# Mutating an antibody against a TfoX C-terminal domain

The surface covered by this antibody Fv consisted of several helical segments and their adjoining loops on a TfoX C-terminal domain-containing protein from the Bacteroidota/Chlorobiota group. Every structure and binding effect described here was computed, not measured.

Target sequence: MSKKKIKNTALQKIKNLGPVSTIWLNSIDVHTIDDIKKLGPIVIYHMLKAHGYNVNILMVYALQGAIMDCHWNEIPDKLKKEFQKEIKNNSMKFI

Starting antibody: VH: EVQLQQSGAELVRAGSSVKMSCKASGYTFTDHIMNWVKQRPGQGLEWIGYIITSNGRTKYNEKFKGKTTLTVDKSSSTAYMQLRSLTSEDSAVYFCARKAKLFEDGSLNYWGQGTTLTVSS VL: DIQMTQTTSSLSASLGDRVTISCRASQDIYGGLNWYQQKPDGTVKLLIYYANNLASGVPSRFSGSGSGTDYSLTISNLEQEDIATYFCQQLLEDPYTFGGGTKLEIK

Structure prediction before any mutation:
């Protein structure tokens, strides 16, 4: 069944996302904004890293902005700080 | 081909205002934000702020609030920066810069050629 | 505000050299850092995005590395066209500050 692989264009039209990020998300079976909302930015970030992609905290911001329909620069500062803390703590957990 | 064409050099008197432009071509103007950057001679680069071209919302570096006004004209795909109450400290080259979307091809991160502003006493 | 420090303001090197330009952030920026090249004519272009990703059309002799607060730009096999000033910029939070720049000259 290859129907999952043909709809990457939907993601690249979403704010903060484009052709490259769409290909990366599709490779971990993330195809829709609902998939992004279900998994959340932190889980997706870890899945992308585990898949060998060179992502950083800005991918978390991009995904959260996609959920909120805002530019990633405009995510509330409190939320950015929470993400920073979560990634730092989780990185130490997985060492 | 993405291009950011900035307006020509300005020589202005202290105390006056100046408005410079940045005309975009080769892409959908409203899909990206426009940043502005200051470079004084012998000094580094300073981020002034950005404007969201689709809706006109701005964010300013606190240092430049009250000095700077960013606007856009969507019909001409042009961003503007106005500087007011000019002093010699405002003499610099000013760049507009469009940033690529995150984790996209870096070739989409384009800078204008710069506008040189000279403020005379 | 996050301060970005490039302690070396000027660097002389010979053609073919390997040079490394350093950039330090006042706090962890989680790899949210770009490197820019400004040619003597004033034109600016992106070299490296997000610490270690080579921008399209940039020669492979350029590379970026680092994490946390410490980042580096490396130019292997220095060429005449690499005469420029190199700036880092943090992307983590506004104001999106730049380093002071490192001017690279051929001796």
């Amino acid at each position: 069944m290859s129907k999952k692989k043909i709809k990457n264009t939907a993601l690249q039209k979403i704010k903060n996302l484009g052709p490259v990020s769409t290909i990366w998300l599709n490779s971990i079976d993330v195809h829709t904004i609902d998939d992004i909302k279900k998994l959340g930015p932190i889980v997706i970030y870890h899945m992308l890293k585990a898949h060998g992609y060179n992502v950083n905290i800005l991918m978390v911001y991009a995904l959260q902005g996609a959920i909120m329909d805002c530019h990633w620069n405009e995510i509330p500062d409190k939320l950015k700080k929470e993400f920073q803390k979560e990634i730092k703590n989780n990185s130490m957990k997985f060492i | 081909e993405v291009q950011l064409q900035q307006s020509g050099a300005e020589l202005v008197r202290a105390g006056s205002s100046v408005k410079m432009s940045c005309k975009a071509s080769g892409y959908t103007f409203t899909d990206h934000i426009m940043n502005w950057v200051k470079q004084r001679p012998g000094q580094g680069l300073e981020w002034i702020g950005y404007i969201i071209t689709s809706n006109g919302r701005t964010k300013y570096n606190e240092k430049f609030k009250g000095k700077t006004t960013l606007t856009v004209d969507k019909s001409s795909s042009t961003a503007y920066m106005q500087l007011r109450s000019l002093t010699s400290e405002d003499s610099a080259v000013y760049f507009c810069a469009r940033k690529a979307k995150l984790f996209e091809d870096g070739s989409l991160n384009y800078w204008g050629q710069g506008t040189t502003l000279t403020v005379s006493s | 505000d996050i301060q970005m420090t490039q302690t070396t303001s000027s660097l002389s090197a010979s053609l073919g050299d390997r040079v490394t330009i350093s950039c330090r952030a006042s706090q962890d920026i989680y790899g949210g850092l770009n490197w820019y090249q400004q040619k003597p004519d004033g034109t600016v272009k992106l070299l490296i995005y997000y610490a270690n990703n080579l921008a399209s059309g940039v020669p492979s002799r350029f590379s970026g590395s680092g994490s946390g607060t410490d980042y580096s730009l490396t130019i292997s096999n220095l060429e005449q066209e690499d005469i420029a000033t190199y700036f880092c910029q943090q992307l983590l939070e506004d104001p999106y500050t730049f380093g002071g720049g490192t001017k690279l000259e051929i001796k």

Numbering is sequential along each chain. Antibody residues are marked heavy-chain or light-chain, and unmarked residues belong to the target. Each step was compared with the running best, initially the starting antibody.

## Step 1. Heavy-chain D105M and light-chain Y96L

Swapped into the running best, heavy-chain D105M and light-chain Y96L severely impaired predicted binding. The CDR-H3 aspartate had only grazed V20, while the CDR-L3 tyrosine had hydrogen-bonded to N73. Both became nonpolar, but the variant could not be placed reliably, and neither mutation could be singled out.

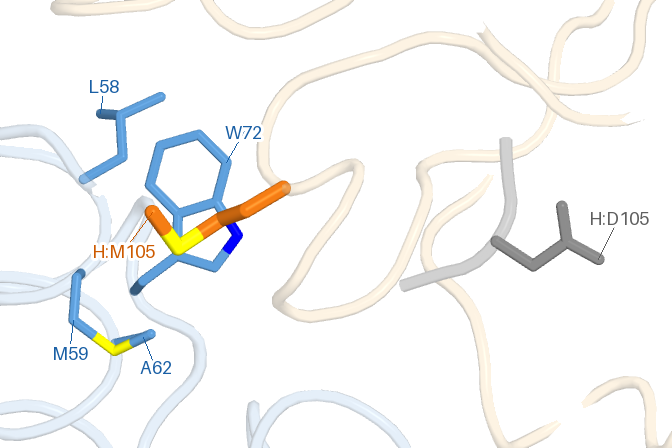
Heavy-chain D105M, laid onto the earlier pose near L58, M59, A62 and W72, with the old side chain gray, the new one orange and target residues blue. The close-ups each come from a single predicted structure, whose polar contacts are dashed; the description keeps to bonds found in a majority of the models.

## Step 2. Light-chain L92A

The predicted effect of light-chain L92A on binding was unfavorable. This CDR-L3 leucine had rested against Y61 and Q84. The variant's position was uncertain, but alanine was probably too short to cover those helical side chains.

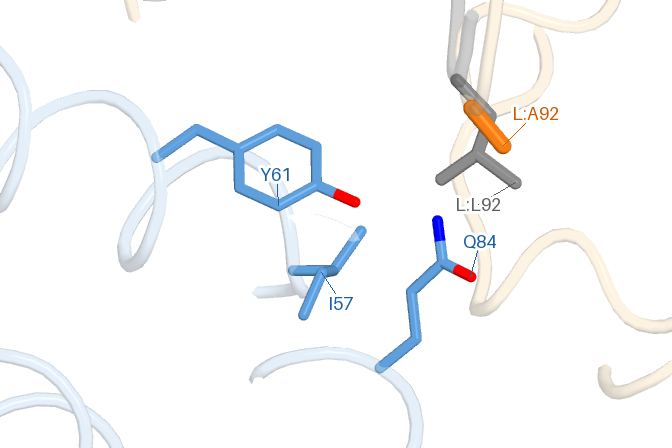
Light-chain L92A with target I57, Y61 and Q84.

## Step 3. Heavy-chain K101Y and E104L, light-chain L92F

The variant with heavy-chain K101Y and E104L plus light-chain L92F was predicted to bind much worse. In CDR-H3, the lysine had hydrogen-bonded to the L17 backbone, and the glutamate to the G18, V20 and S21 backbone and the S21 side chain. Such exposed amides where a helix begins suit a carboxylate, and leucine cannot accept their bonds. That was a plausible cost, although no dependable complex emerged and the bulkier ring beside Y61 may also have mattered.

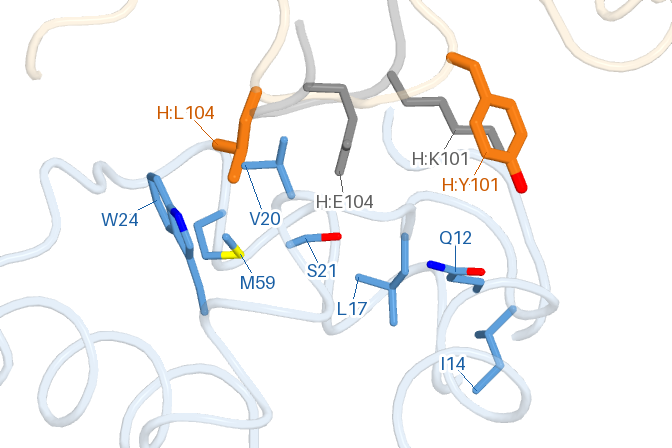
Heavy-chain E104L and K101Y near target L17, V20, S21 and W24.

## Step 4. Light-chain G32K

As a result of light-chain G32K, predicted affinity decreased. The CDR-L1 glycine had just brushed N56 and L58. I suspect a long, charged side chain fitted poorly beside that leucine, though there was no trustworthy model to check.

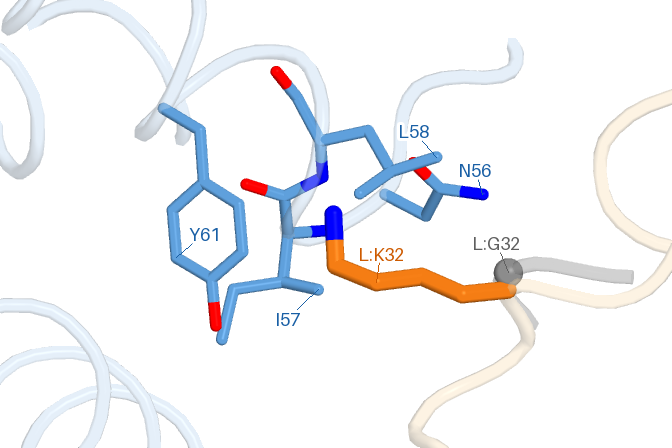
Light-chain G32K, laid onto the earlier pose near target N56, I57, L58 and Y61.

## Step 5. Heavy-chain F103Y

Introducing heavy-chain F103Y boosted predicted binding. The CDR-H3 phenylalanine had nestled among W24, V55, L58 and M59. Tyrosine kept all but L58 and hydrogen-bonded to the backbone and side chain of N56, so its hydroxyl apparently suited the polar rim of this hydrophobic patch. This became the running best.

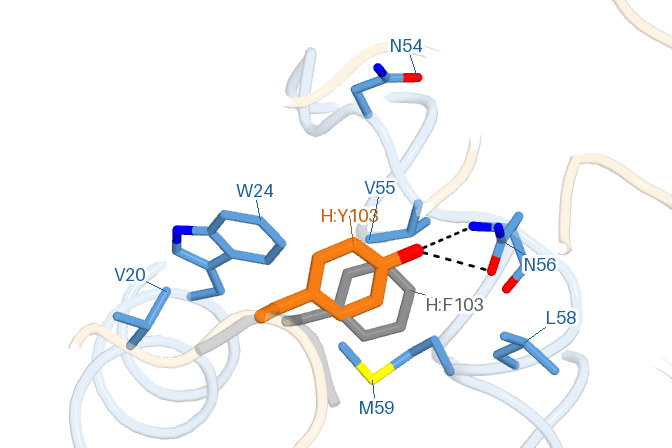
Heavy-chain F103Y among target W24, V55, N56, L58 and M59.

## Step 6. Heavy-chain I33Y

The computed effect of heavy-chain I33Y was strongly unfavorable. The CDR-H1 isoleucine had leaned on the loop residue H71. Tyrosine gave no reliable arrangement, perhaps because its ring needed more room than the site offered.

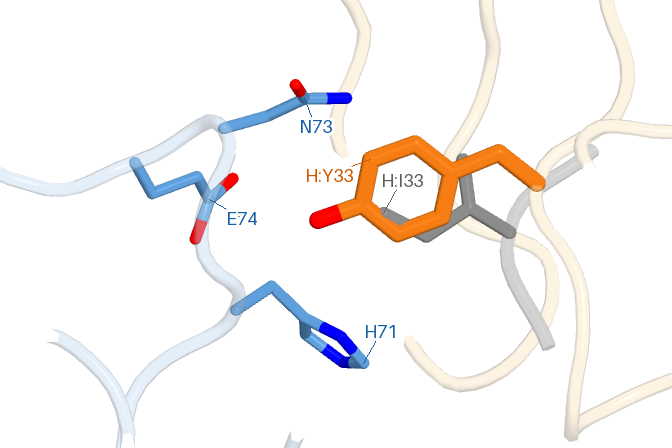
Heavy-chain I33Y near target H71, N73 and E74.

## Step 7. Light-chain Y30G and Y50D

The light-chain Y30G and Y50D variant bound far worse in the prediction. The CDR-L1 tyrosine had covered I57, Q84 and I87 and bonded to the Q84 backbone, while the CDR-L2 tyrosine had lain against L58. No convincing complex remained. Removing both rings, and putting a charge beside a leucine, probably sacrificed hydrophobic packing.

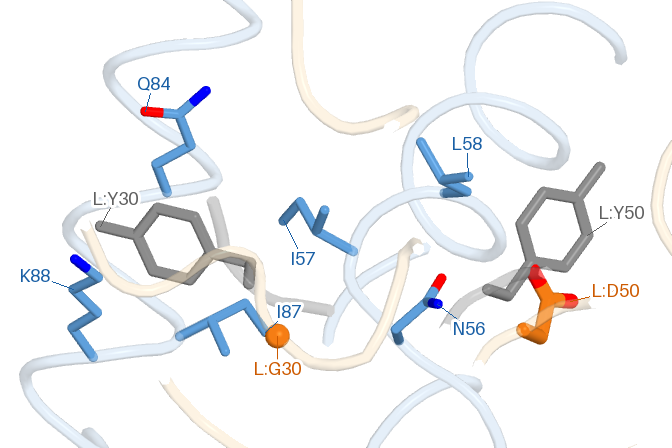
Light-chain Y30G and Y50D near target I57, L58, Q84 and I87.

## Step 8. Heavy-chain Y50R and light-chain L92E

With heavy-chain Y50R and light-chain L92E, predicted affinity fell sharply. The CDR-H2 tyrosine had contacted N73 and hydrogen-bonded to E74, and the leucine had met Y61 and Q84. Arginine could in principle pair with E74, but the model was too uncertain to show it, and either new charge could have disrupted packing.

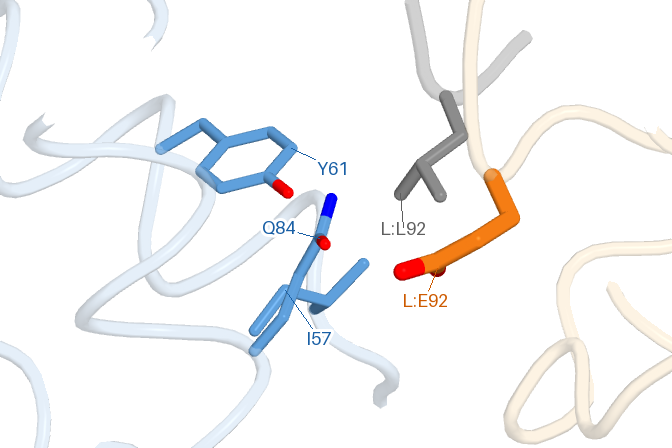
Light-chain L92E near target I57, Y61 and Q84.

## Step 9. Light-chain Y96F

Swapped into the running best, light-chain Y96F greatly boosted predicted binding. By now the tyrosine only skimmed N73 and K80, whereas phenylalanine settled against N73. Heavy-chain Y50 and light-chain D94 gained hydrogen bonds to N73, the latter also escaping the like charge of D77. Light-chain D28 formed a salt bridge with K88, although light-chain L91 left L58. Removing the hydroxyl may have let neighboring residues engage N73 better. The mutation was carried forward.

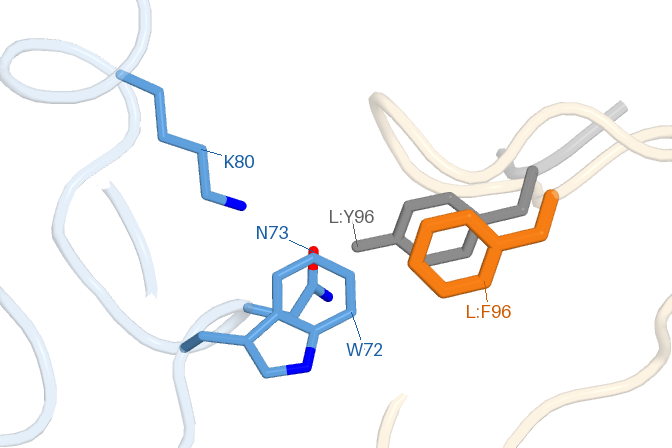
Light-chain Y96F with target W72, N73 and K80.

## Step 10. Heavy-chain Y50T

The predicted effect of heavy-chain Y50T was very unfavorable. Tyrosine had hydrogen-bonded to N73 and E74, but threonine hardly reached N73, suggesting that a hydroxyl needed the ring's length behind it. Heavy-chain K59 found the N73 backbone, while heavy-chain E104 lost its bonds to G18 and V20.

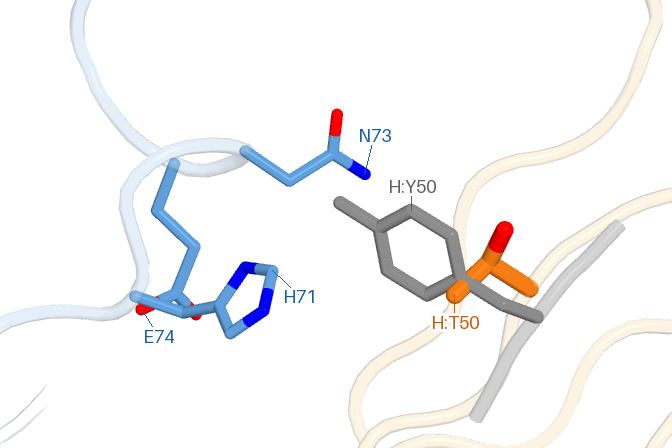
Heavy-chain Y50T with target H71, N73 and E74.

## Step 11. Heavy-chain Y103L, light-chain Y30V and N53R

The variant combining heavy-chain Y103L with light-chain Y30V and N53R was predicted to bind much worse. It gave up the ring that lay against W24 and bonded to N56, along with the ring over I57 and Q84. The CDR-L2 asparagine had been only marginally near N54. The lost aromatics seemed the likelier cause, but no reliable structure supported this.

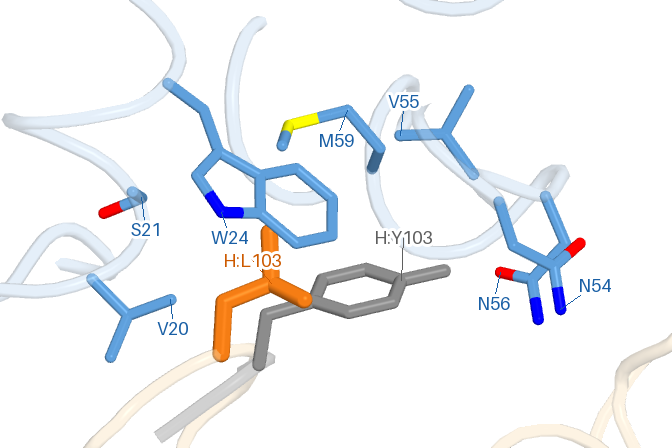
Heavy-chain Y103L near target W24, V55, N56 and M59.

## Step 12. Heavy-chain I33V and light-chain Y30F

As a result of heavy-chain I33V and light-chain Y30F, predicted affinity increased. Valine stayed against H71, now joined by heavy-chain Y50 and I52. Phenylalanine kept I57 and Q84 and extended to I87 and K88. Trimming both side chains may have allowed a closer fit, though their contributions were inseparable. Both entered the running best.

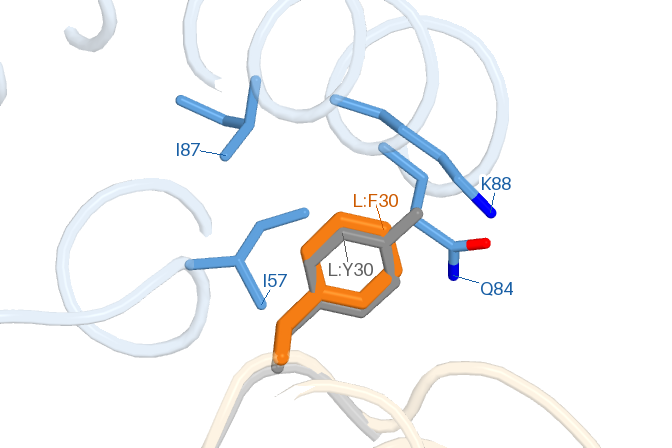
Light-chain Y30F with target I57, Q84, I87 and K88.

## Step 13. Heavy-chain Y103V, light-chain D28S and D94S

Introducing heavy-chain Y103V with light-chain D28S and D94S greatly impaired predicted binding. Valine could not reproduce the tyrosine's reach to W24 and N56, and the serines replaced aspartates that had paired with K88 and hydrogen-bonded to N73. Any of these losses could have mattered, and the binding geometry was left unresolved.

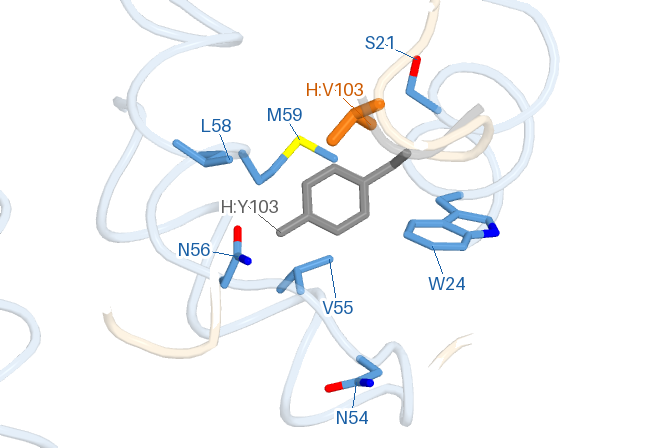
Heavy-chain Y103V, laid onto the earlier pose near target W24, V55, N56 and M59.

## Step 14. Heavy-chain E104D

The computed effect of heavy-chain E104D was essentially nil. The shorter aspartate kept contact with G18 and a bond to the V20 backbone but lost the other hydrogen bonds. A carboxylate at the start of this helix may have mattered more than its exact bonding. Glutamate was retained.

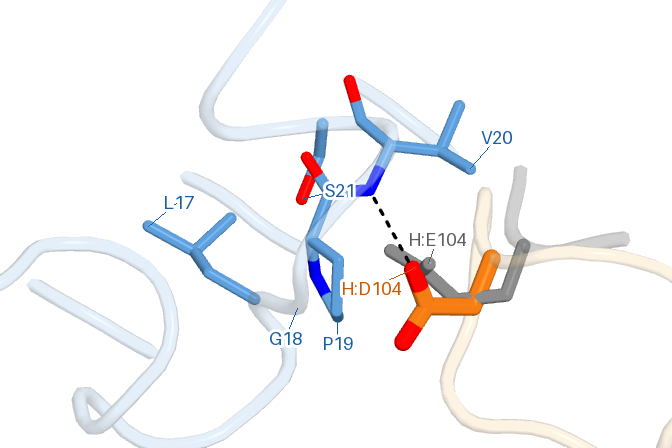
Heavy-chain E104D with target G18, P19, V20 and S21.

## Step 15. Heavy-chain I52F and Y103F, light-chain F30Y

The variant with heavy-chain I52F and Y103F plus light-chain F30Y was predicted to bind about as well. The new CDR-H2 ring added E74 to its H71 contact. Heavy-chain F103 stayed in its hydrophobic patch without the N56 hydrogen bonds, and light-chain Y30 lost I87. Gains and losses may have cancelled, and none of the mutations was kept.

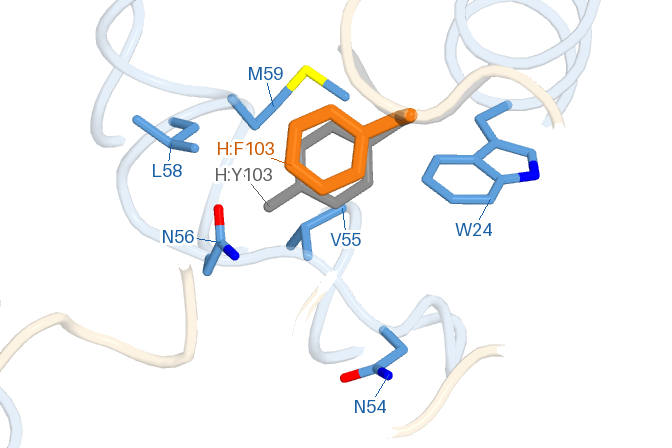
Heavy-chain Y103F among target W24, V55, N56, L58 and M59.

## Step 16. Heavy-chain D105T and light-chain G32N

With heavy-chain D105T and light-chain G32N, predicted affinity dropped steeply. Asparagine bonded to N56 and met L58, where glycine had hardly reached, while threonine lost the aspartate's faint V20 contact. Those local changes did not explain the drop. Heavy-chain E104 lost backbone bonds to G18 and S21, however, so CDR-H3 may have shifted.

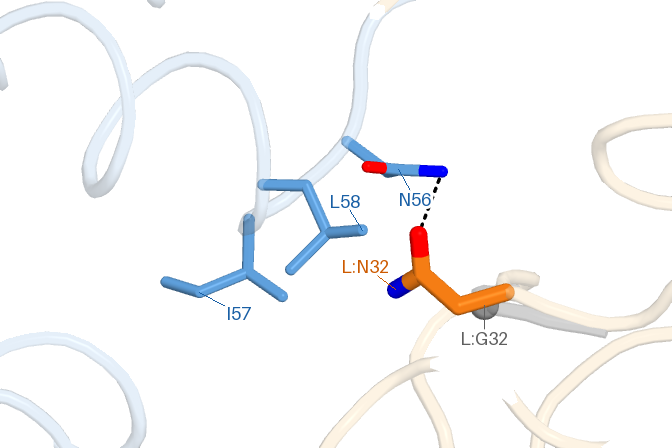
Light-chain G32N with target N56, I57 and L58.

## Step 17. Heavy-chain Y50W

Swapped into the running best, heavy-chain Y50W severely impaired predicted binding. Tryptophan still touched N73 but lost the tyrosine's hydrogen bond to it and its H71 contact. Light-chain D94 and F96 also lost N73, with the aspartate again near D77. The larger ring probably disturbed the whole cluster.

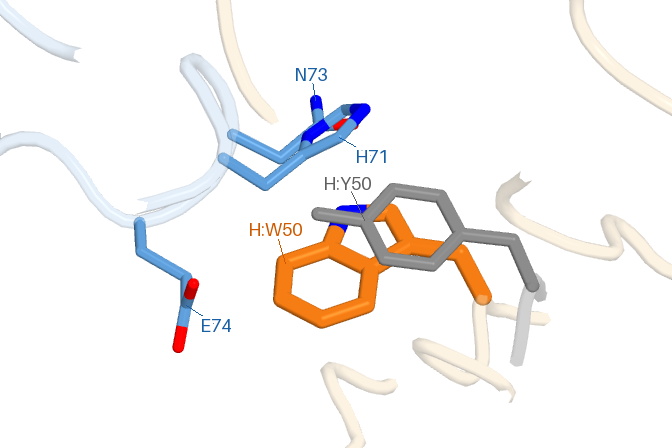
Heavy-chain Y50W with target H71, N73 and E74.

## Step 18. Heavy-chain N55K and L102S, light-chain G32A

The predicted effect of heavy-chain N55K and L102S with light-chain G32A was favorable. The CDR-H2 lysine, like the asparagine before it, made no lasting contact. In CDR-H3, serine traded the leucine's contacts with L58, A62 and W72 for L17, while heavy-chain K99 reached W72. The light-chain alanine sat against L58. Smaller-scale repacking around L58 and W72 may have helped, but no mutation was isolated. All three were kept.

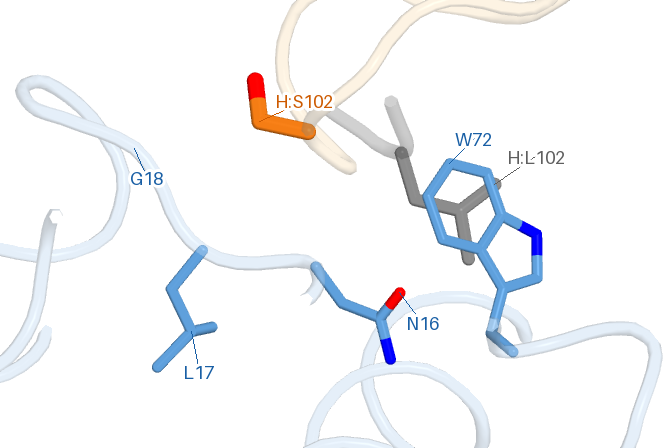
Heavy-chain L102S near target N16, L17, G18 and W72, with the old binder laid onto the new pose.

## What this target wants

The last variant was the overall best, with a confidently modelled interface and far better predicted binding than the start. It carried heavy-chain I33V, N55K, L102S and F103Y, and light-chain Y30F, G32A and Y96F.

Final antibody: VH: EVQLQQSGAELVRAGSSVKMSCKASGYTFTDHVMNWVKQRPGQGLEWIGYIITSKGRTKYNEKFKGKTTLTVDKSSSTAYMQLRSLTSEDSAVYFCARKAKSYEDGSLNYWGQGTTLTVSS VL: DIQMTQTTSSLSASLGDRVTISCRASQDIFGALNWYQQKPDGTVKLLIYYANNLASGVPSRFSGSGSGTDYSLTISNLEQEDIATYFCQQLLEDPFTFGGGTKLEIK

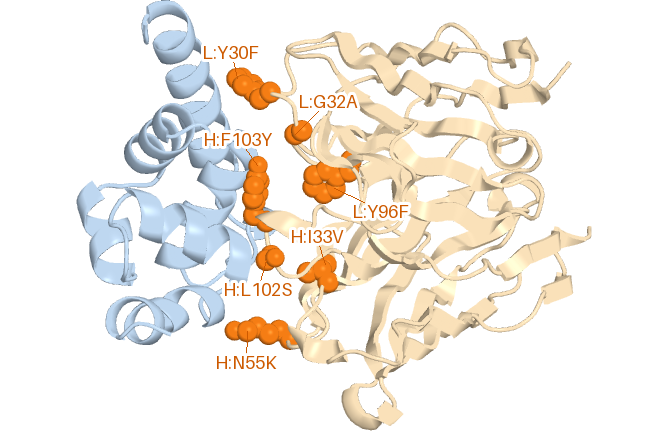
The final complex, with the target pale blue, the binder pale orange and the side chains that differ from the start as orange spheres.

On the heavy chain, the predictions favored an aromatic at 103, ideally tyrosine, lying against W24 and M59 and bonding to N56. They also favored tyrosine at 50 for N73 and E74, a compact aliphatic residue at 33 for H71, and either carboxylate at 104 for the helix start around V20.

On the light chain, they favored phenylalanine at 96 against N73, an aromatic at 30 over I57 and Q84, leucine at 92 beside Y61, and glycine or alanine at 32 next to L58.

The clearest things to avoid, each predicted to hurt on its own, were tyrosine at heavy-chain 33, threonine or tryptophan at heavy-chain 50, lysine at light-chain 32 and alanine at light-chain 92. Replacing the ring at heavy-chain 103 or light-chain 30 with a nonaromatic residue also fared badly, though only ever alongside other mutations.